# Nanobody replacements at a helical site on a Spo0A homolog

A methionine projected from a helix at the centre of the site examined here, with a second methionine one turn away and several acidic side chains nearby. The target was a stage 0 sporulation protein A homolog from Lachnospiraceae, possibly a single domain of it, and the binder was a 119-residue nanobody. All structures and outcomes below were predicted by a structural model and remain unverified by experiment.

Target sequence: MLRIGICDDIREEVEKQEKQVRQITYQIGIRADIRKCYSGMDLLMEIELSGQFDIILLDIELGGMNGIETARQIRESDVNCNIIFITSFEQYSKEAISVHPFAFVDKPITYAQMEKLISDVYEKLQIDDKFAFKSNKTYYNISLNKIMYFISEKTITNVYFIDKICTFYGKMNDVEINLRKKQVDFWRIHHSFWLIRGI

Starting nanobody: QVQLVESGGGLVQAGGSLRLSCTASGRTFSVSGMAWFRQAPGKEREFLATVLFVKGTIYYMDSVKGRFTISRDKGKNTVYLQMDSLKPEDTAVYYCTAATYGENSTLYWGQGTQVTVSS

Structure prediction before any mutation:
């Protein structure tokens, strides 16, 4: 299930993009959960209620909180969401870099452009960032998105998943070096007191 | 459909504190979050802080994080903005907003309250 947020204060633009995305995901055989949002606060509320998105199609010129500030707030808790800015204002491209968008696209977005963007993100998501380790003579290569945190006790590191724990020989410093080679930063899990802290 | 009444603005010396309040009335059951904005003379309106009502999640603009605190009195449909360590550049009209959620999402704005910080 690919979760997609569309955020623009112009309702006709949201409807246009929703139609494009629904047709594209249907054609490539992906199940999609599409949420329509009409302000930065609306998008933040949707994330609170429904969880994080895989893709956010986001205009910059929003009433109230603008799209770049909205994206900054999202980035405080989600470095993995693929943000695509779709806007009429090229002057924001430098500022937008700071939130690490997947793409920056001028309005109007065409069906072909949307199709390429959705497909490119989907392919990226299929090539998961993975963490490799050996536990009990078995070699594992597990998606980072299934790992909640790591805890090291001397030379033994426990890997905590949503539904299980695995143990391997390794120091947290070596884990940190491996994770720095990935495109994913460490998460700030404030009450998980044994987690490696990011910034 | 939603009316917002702000209070607590005024004149304060640099380094001082003020607490703004905003009470929502009318058809408030659809309100899912409230926020504070400000607009200084000759500048665009800027976001400051928001509280989302479902989980109580709070967001701040970086420039006010640590000095301003947003809070909510759920029983009275009231939000507050505690402003500490005020600077002359905090001088502005401060606006309360309320947001409804979903397809009929709308922002409602208060009339604004003036905050003036003297040096």
């Amino acid at each position: 299930m690919l979760r997609i947020g569309i955020c623009d204060d112009i309702r006709e633009e949201v409807e246009k993009q929703e139609k494009q995305v629904r047709q594209i995901t249907y054609q490539i055989g992906i199940r999609a959960d599409i949420r329509k949002c009409y302000s930065g606060m609306d998008l933040l509320m949707e994330i609170e209620l429904s969880g994080q998105f895989d893709i956010i199609l986001l205009d910059i010129e929003l009433g109230g909180m603008n799209g770049i500030e909205t994206a900054r707030q999202i980035r405080e808790s989600d470095v993995n969401c693929n943000i695509i800015f779709i806007t009429s204002f090229e002057q924001y491209s430098k500022e937008a870099i700071s939130v690490h968008p997947f793409a920056f696209v001028d309005k109007p977005i065409t069906y072909a452009q949307m199709e390429k963007l959705i497909s490119d993100v989907y392919e990226k998501l299929q090539i998961d960032d993975k963490f490799a380790f050996k536990s009990n003579k078995t070699y594992y290569n597990i998606s980072l998105n299934k790992i909640m945190y790591f805890i090291s006790e001397k030379t033994i590191t426990n890997v905590y998943f949503i539904d299980k724990i695995c143990t391997f020989y390794g120091k947290m410093n070596d884990v940190e070096i491996n994770l720095r080679k990935k495109q994913v930063d460490f998460w700030r899990i404030h009450h998980s007191f044994w987690l490696i802290r990011g910034i | 459909q939603v009316q917002l009444v702000e209070s607590g603005g005024g004149l304060v010396q640099a380094g001082g504190s003020l607490r703004l309040s905003c009470t929502a009335s009318g058809r408030t059951f659809s309100v899912s979050g409230m926020a504070w904005f400000r607009q200084a003379p000759g500048k665009e309106r800027e976001f400051l802080a928001t509280v989302l009502f479902v989980k109580g999640t709070i967001y701040y603009m970086d420039s006010v994080k640590g000095r301003f605190t947003i809070s909510r009195d759920k029983g009275k449909n009231t939000v507050y903005l505690q402003m500490d360590s005020l600077k002359p550049e905090d001088t502005a009209v401060y606006y309360c907003t309320a947001a409804t959620y979903g397809e009929n999402s709308t922002l409602y704005w208060g009339q604004g309250t003036q905050v003036t910080v003297s040096s």

Residues were numbered sequentially along each chain, without an antibody numbering scheme. The central methionine was target M41, and its neighbour was M45. In the starting model, the binder's CDR2 lay against target L44, M45, E48 and L49, while CDR3 reached R11, D42 and E46. Framework aromatics covered the target loop at G64 and M65. Each variant was built on the best design so far, called the incumbent, and compared with it.

## 1. A35I/Y101N

Binder A35 in CDR1 rested against target M41, while Y101 in CDR3 lay on M45 and L49 and hydrogen-bonded to E46. Taken as a pair, the replacements were predicted to bind the target less tightly than the starting design, which remained the incumbent. The variant could not be placed reliably on the target. Isoleucine may have crowded M41, or asparagine may have covered too little nonpolar surface, but the two effects were not separated.

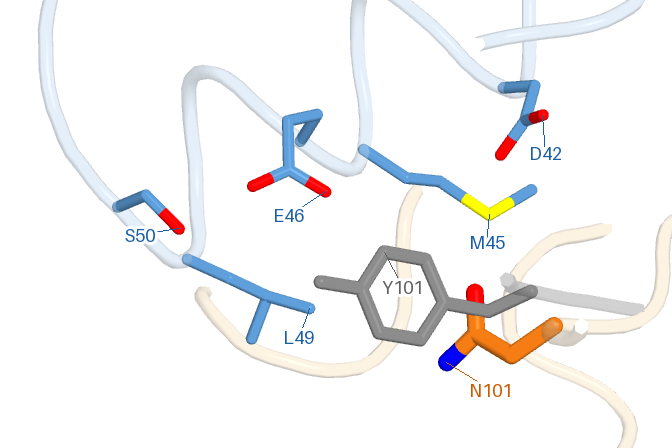
Y101→N laid onto the earlier design's pose near target D42, M45, E46 and L49, with the old side chain gray, the new one orange and target residues blue. Each close-up shows one of several predicted models, with close polar atoms joined by dashes; the discussion ignores those that don't recur across predictions.

## 2. Y101H

Binder Y101, with its contacts to target M45, E46 and L49, was replaced by histidine. Introducing Y101→H greatly raised the predicted affinity, and the variant became the incumbent. H101 still covered M45 and L49, pressed against E46, and hydrogen-bonded to both D42 and E46. The binder's G102 backbone also gained a hydrogen bond to D42, and S105 settled against that residue. The compact imidazole probably suited this mixed surface by offering a flat face to the nonpolar side chains and ring nitrogens to the carboxylates.

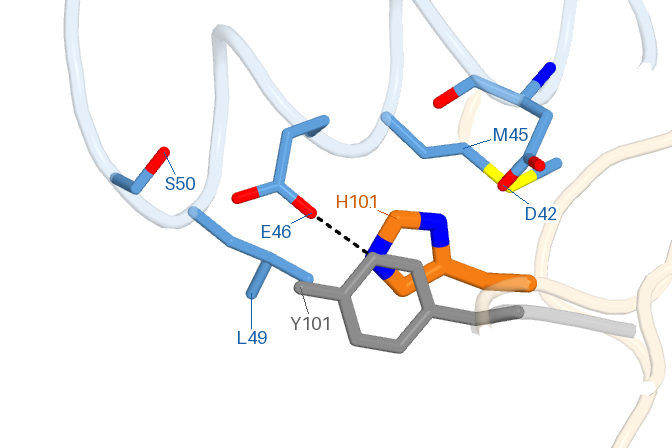
Y101→H beside target D42, M45, E46 and L49.

## 3. G33A

Binder G33 in CDR1 only grazed target M41 and M45. In this binder, G33→A reduced predicted binding and was not retained. Alanine made the same marginal contacts, so the interface offered no evident explanation.

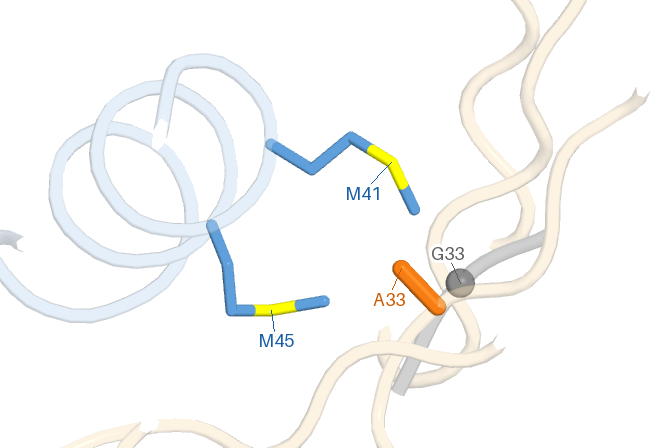
G33→A near target M41 and M45.

## 4. L107Y

Binder L107 in CDR3 sat against target S39 and G63. The prediction for L107→Y was much weaker binding, and leucine stayed. Tyrosine kept the contact with S39 but met M41 and G64 in place of G63. Its longer, rigid side chain may have fitted poorly against these loops, even though it reached the methionine.

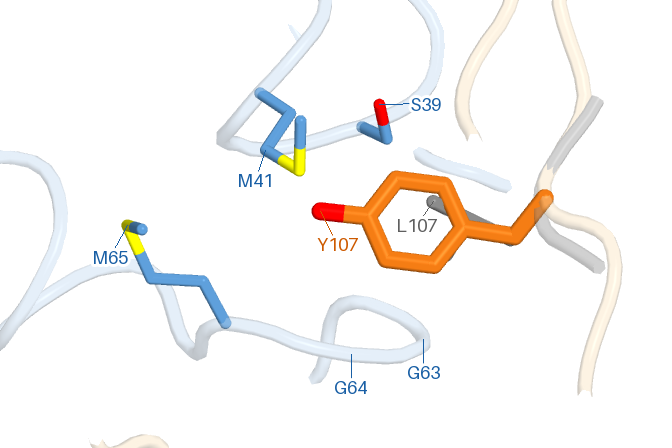
L107→Y among target S39, M41, G63 and G64.

## 5. S32Y/E103M

Binder S32 in CDR1 touched target M45, and E103 in CDR3 hydrogen-bonded to R11 through its backbone. Together, S32→Y/E103→M were expected to bind far less tightly than the incumbent and were discarded. No dependable pose emerged. Tyrosine added bulk beside M45 and methionine removed a negative charge near R11, but this variant could not show which mattered.

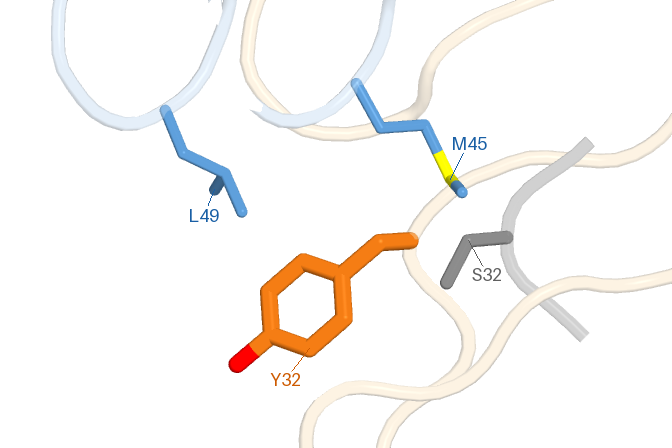
S32→Y near target M45 and L49.

## 6. Y59S/S105L

Binder Y59 in CDR2 covered target L44 and Q73. S105 in CDR3 lay against Y38 and D42, hydrogen-bonding to D42 and, through its backbone, to R11. Introducing Y59→S/S105→L sharply lowered the predicted affinity, so the incumbent stood. The model left the binding orientation uncertain. An aromatic surface and a hydroxyl suited to D42 had both been removed, and either loss could have contributed.

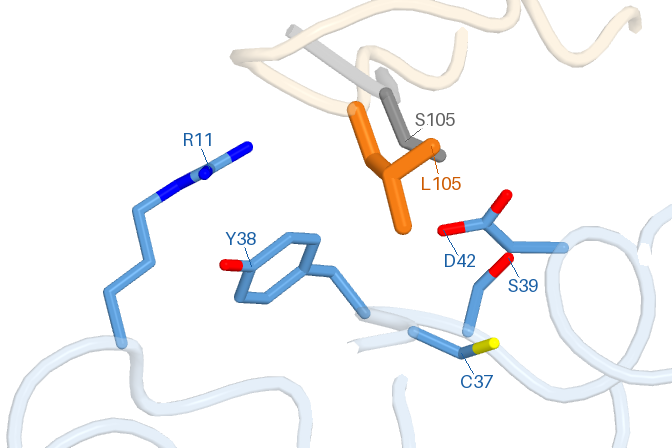
S105→L laid onto the earlier design's pose near target R11, Y38 and D42.

## 7. S32V/T97H

Binder S32 contacted target M45, whereas T97 at the base of CDR3 scarcely reached M41. In this binder, S32→V/T97→H left predicted binding about the same, and neither was carried forward. V32 stayed on M45, and H97 met G64. Elsewhere in the binder, V54 gained contact with M45 and Y59 shifted from L44 to E76, while A35 left M41 and Y60 lost its backbone hydrogen bond to Q73. These gains and losses may have roughly cancelled.

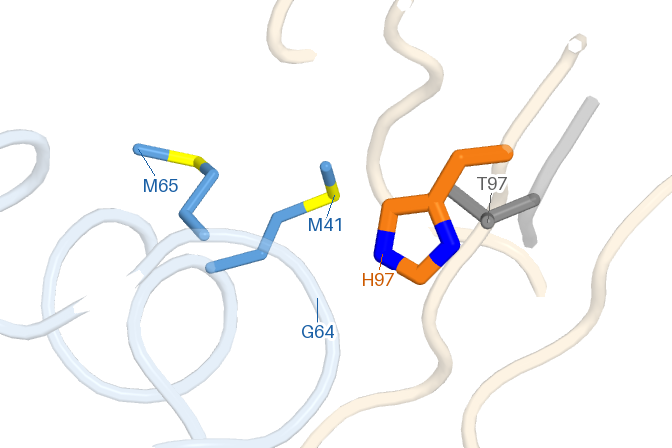
T97→H near target M41, G64 and M65.

## 8. G102Y

Binder G102 in CDR3 formed a backbone hydrogen bond to target D42. Modelling pointed to much poorer binding for G102→Y, which was dropped. The hydrogen bond disappeared, and tyrosine merely brushed Y38, D42, E46 and L49. Binder H101 moved against D42 as S105 lost its close packing there. The loop may have needed a backbone conformation that glycine adopts more readily than other residues.

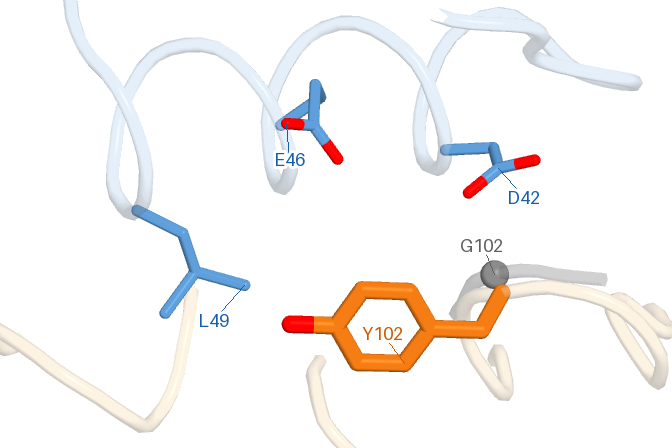
G102→Y near target D42, E46 and L49.

## 9. S32Y

Binder S32, beside target M45, was changed to tyrosine without a second replacement. Taken alone, S32→Y was predicted to bind far less tightly than the incumbent and was set aside. The model found no convincing pose. This replacement was therefore sufficient to account for the result of variant 5, leaving the effect of E103→M unknown. Since valine was tolerated in variant 7, the space beside M45 probably admitted a small side chain but not a large ring.

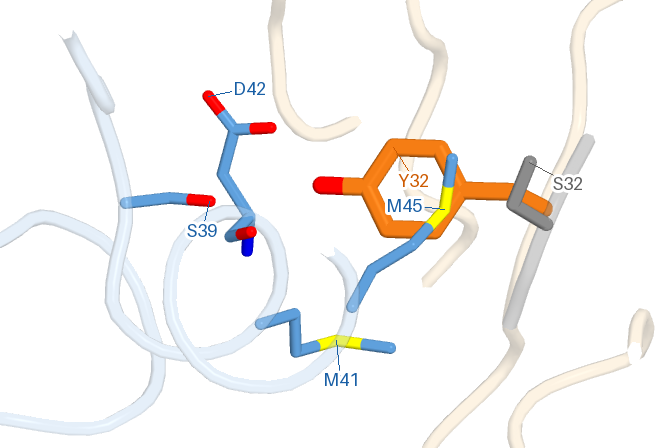
S32→Y near target S39, M41, D42 and M45.

## 10. A99K

Binder A99 in CDR3 rested on target M41. Introducing A99→K lowered the predicted affinity substantially, and the incumbent was kept. No trustworthy complex was obtained. Despite the nearby target D42, lysine may have been forced to bury its charge against the nonpolar methionine.

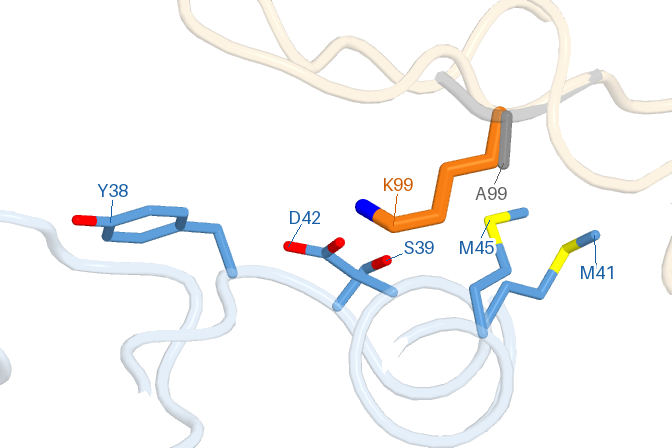
A99→K laid onto the earlier design's pose near target M41, D42 and M45.

## 11. G102S

Binder G102, whose backbone bonded to target D42, was replaced by serine. In this binder, G102→S strongly reduced computed binding, and glycine was retained. The variant's position on the target was unresolved. That a small side chain fared poorly, as tyrosine had, suggested a need for glycine's backbone freedom or very close approach.

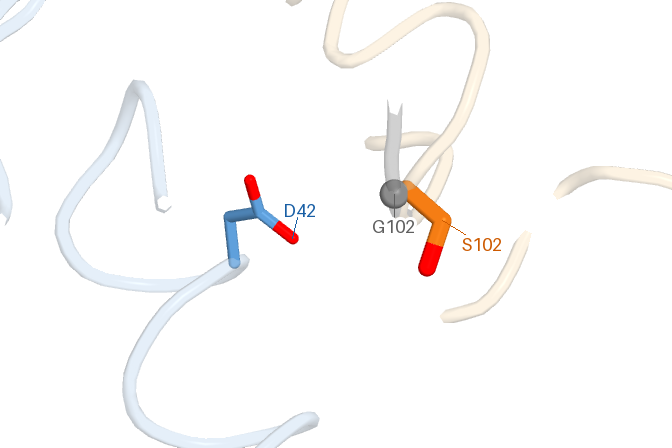
G102→S beside target D42.

## 12. T50F

Binder T50 in CDR2 made only glancing contact with target M41 and M65. The forecast for T50→F was far weaker binding, so it was not adopted. The model did not settle on a reliable arrangement. Although phenylalanine often pairs well with methionine, the gap here may have been too narrow for a ring.

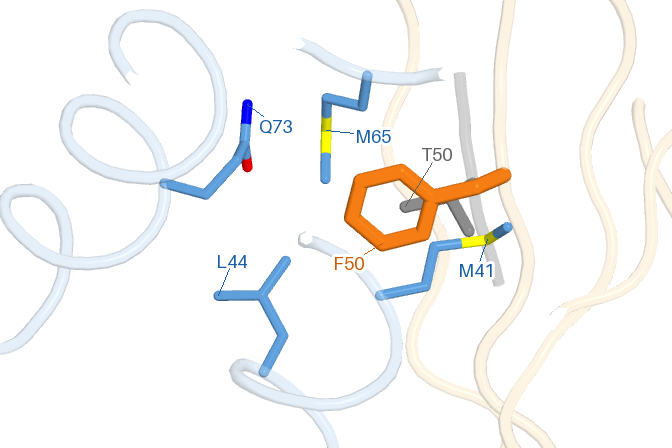
T50→F among target M41, L44, M65 and Q73.

## 13. S105L

Binder S105 lay against target Y38 and D42 and hydrogen-bonded to D42 and R11. On its own, S105→L was expected to bind much less tightly than the incumbent, which was unchanged. No credible pose was found. Leucine probably placed nonpolar bulk against a carboxylate that serine had satisfied. This replacement could by itself explain variant 6, so the cost of Y59→S remained undetermined.

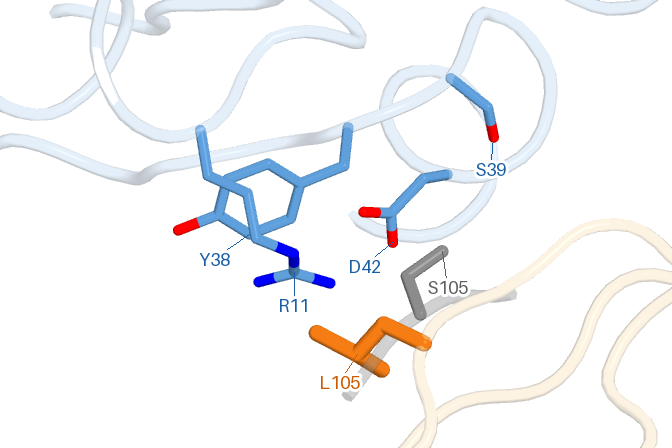
S105→L laid onto the earlier design's pose near target R11, Y38 and D42.

## 14. F29S

Binder F29 in CDR1 had no persistent contact with the target. Introducing F29→S raised the predicted affinity, and this variant, which also carried H101, became the incumbent. S29 likewise stayed clear of the target, while binder F47 lost contact with E69 and Y60 lost its backbone hydrogen bond to Q73. The contacts did not explain the gain, although an indirect effect on CDR1 shape was possible.

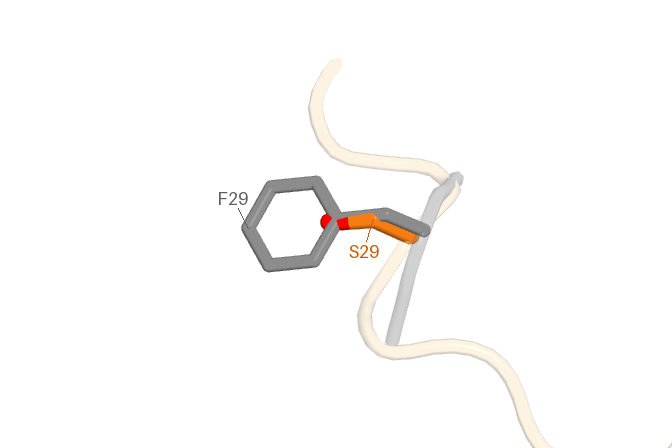
F29→S, with no target residue close enough to be drawn.

## 15. G33A/A99L

Binder G33 lay at the fringe of target M41 and M45, and A99 touched M41. In this binder, G33→A/A99→L boosted predicted binding, and both were carried forward. A33 remained peripheral, whereas L99 packed against both M41 and D42. Binder F47 regained E69, V54 reached M45, and K55 gained a backbone hydrogen bond to E48. Meanwhile, G102 lost its bond to D42, S105 left Y38, and L107 left G63.

Leucine plausibly covered M41 more fully than alanine, without the charge of lysine. G33→A had been unfavorable alone, but that was before F29→S, and A99→L was never tested separately, so the gain could be assigned only to the pair.

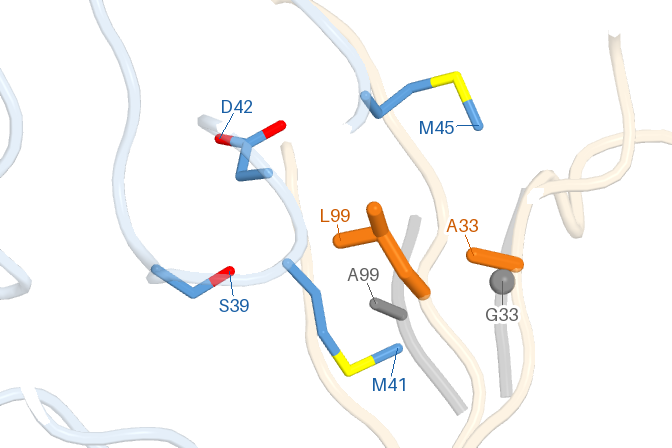
A99→L and G33→A near target S39, M41, D42 and M45.

## What the predictions favored at this site

The best design overall carried F29→S/G33→A/A99→L/Y101→H. It had a confidently modelled interface and was predicted to bind far better than the starting nanobody.

Final nanobody: QVQLVESGGGLVQAGGSLRLSCTASGRTSSVSAMAWFRQAPGKEREFLATVLFVKGTIYYMDSVKGRFTISRDKGKNTVYLQMDSLKPEDTAVYYCTALTHGENSTLYWGQGTQVTVSS

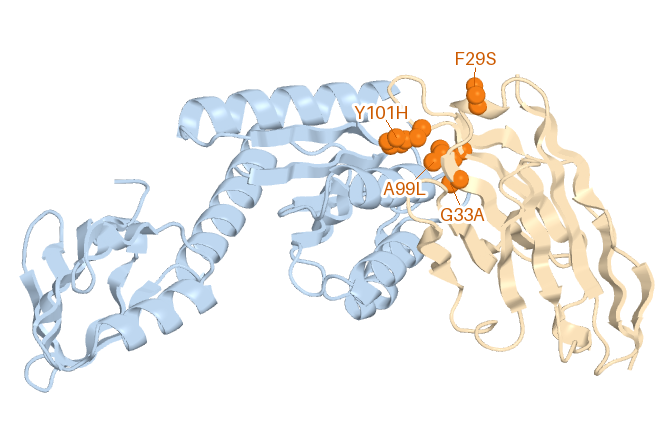
The whole final complex, with the target pale blue, the binder pale orange and side chains that differ from the start shown as orange spheres.

The predictions favored aliphatic cover for target M41, supplied by binder A35, L99 and L107. At the acidic edge formed by target D42 and E46, they favored compact hydrogen-bonding side chains, namely histidine at binder position 101 and serine at 105, with glycine at 102. Serine was also preferred to phenylalanine at 29, away from the interface.

Other modelled contacts were present at both start and finish but were not tested individually. Binder L52, V54 and Y59 covered the nonpolar strip of target L44, M45 and L49, while K55 and T57 hydrogen-bonded to E48. Binder F37, F47 and W109 lay over the G64–M65 loop, and K65 formed a salt bridge with target E76.

The predictions disfavored large aromatic rings at binder positions 32, 50 and 107, lysine at 99, leucine at 105, and either tested replacement of G102. Overall, they favored closely fitted nonpolar groups over the methionines and small hydrogen-bond donors beside the carboxylates.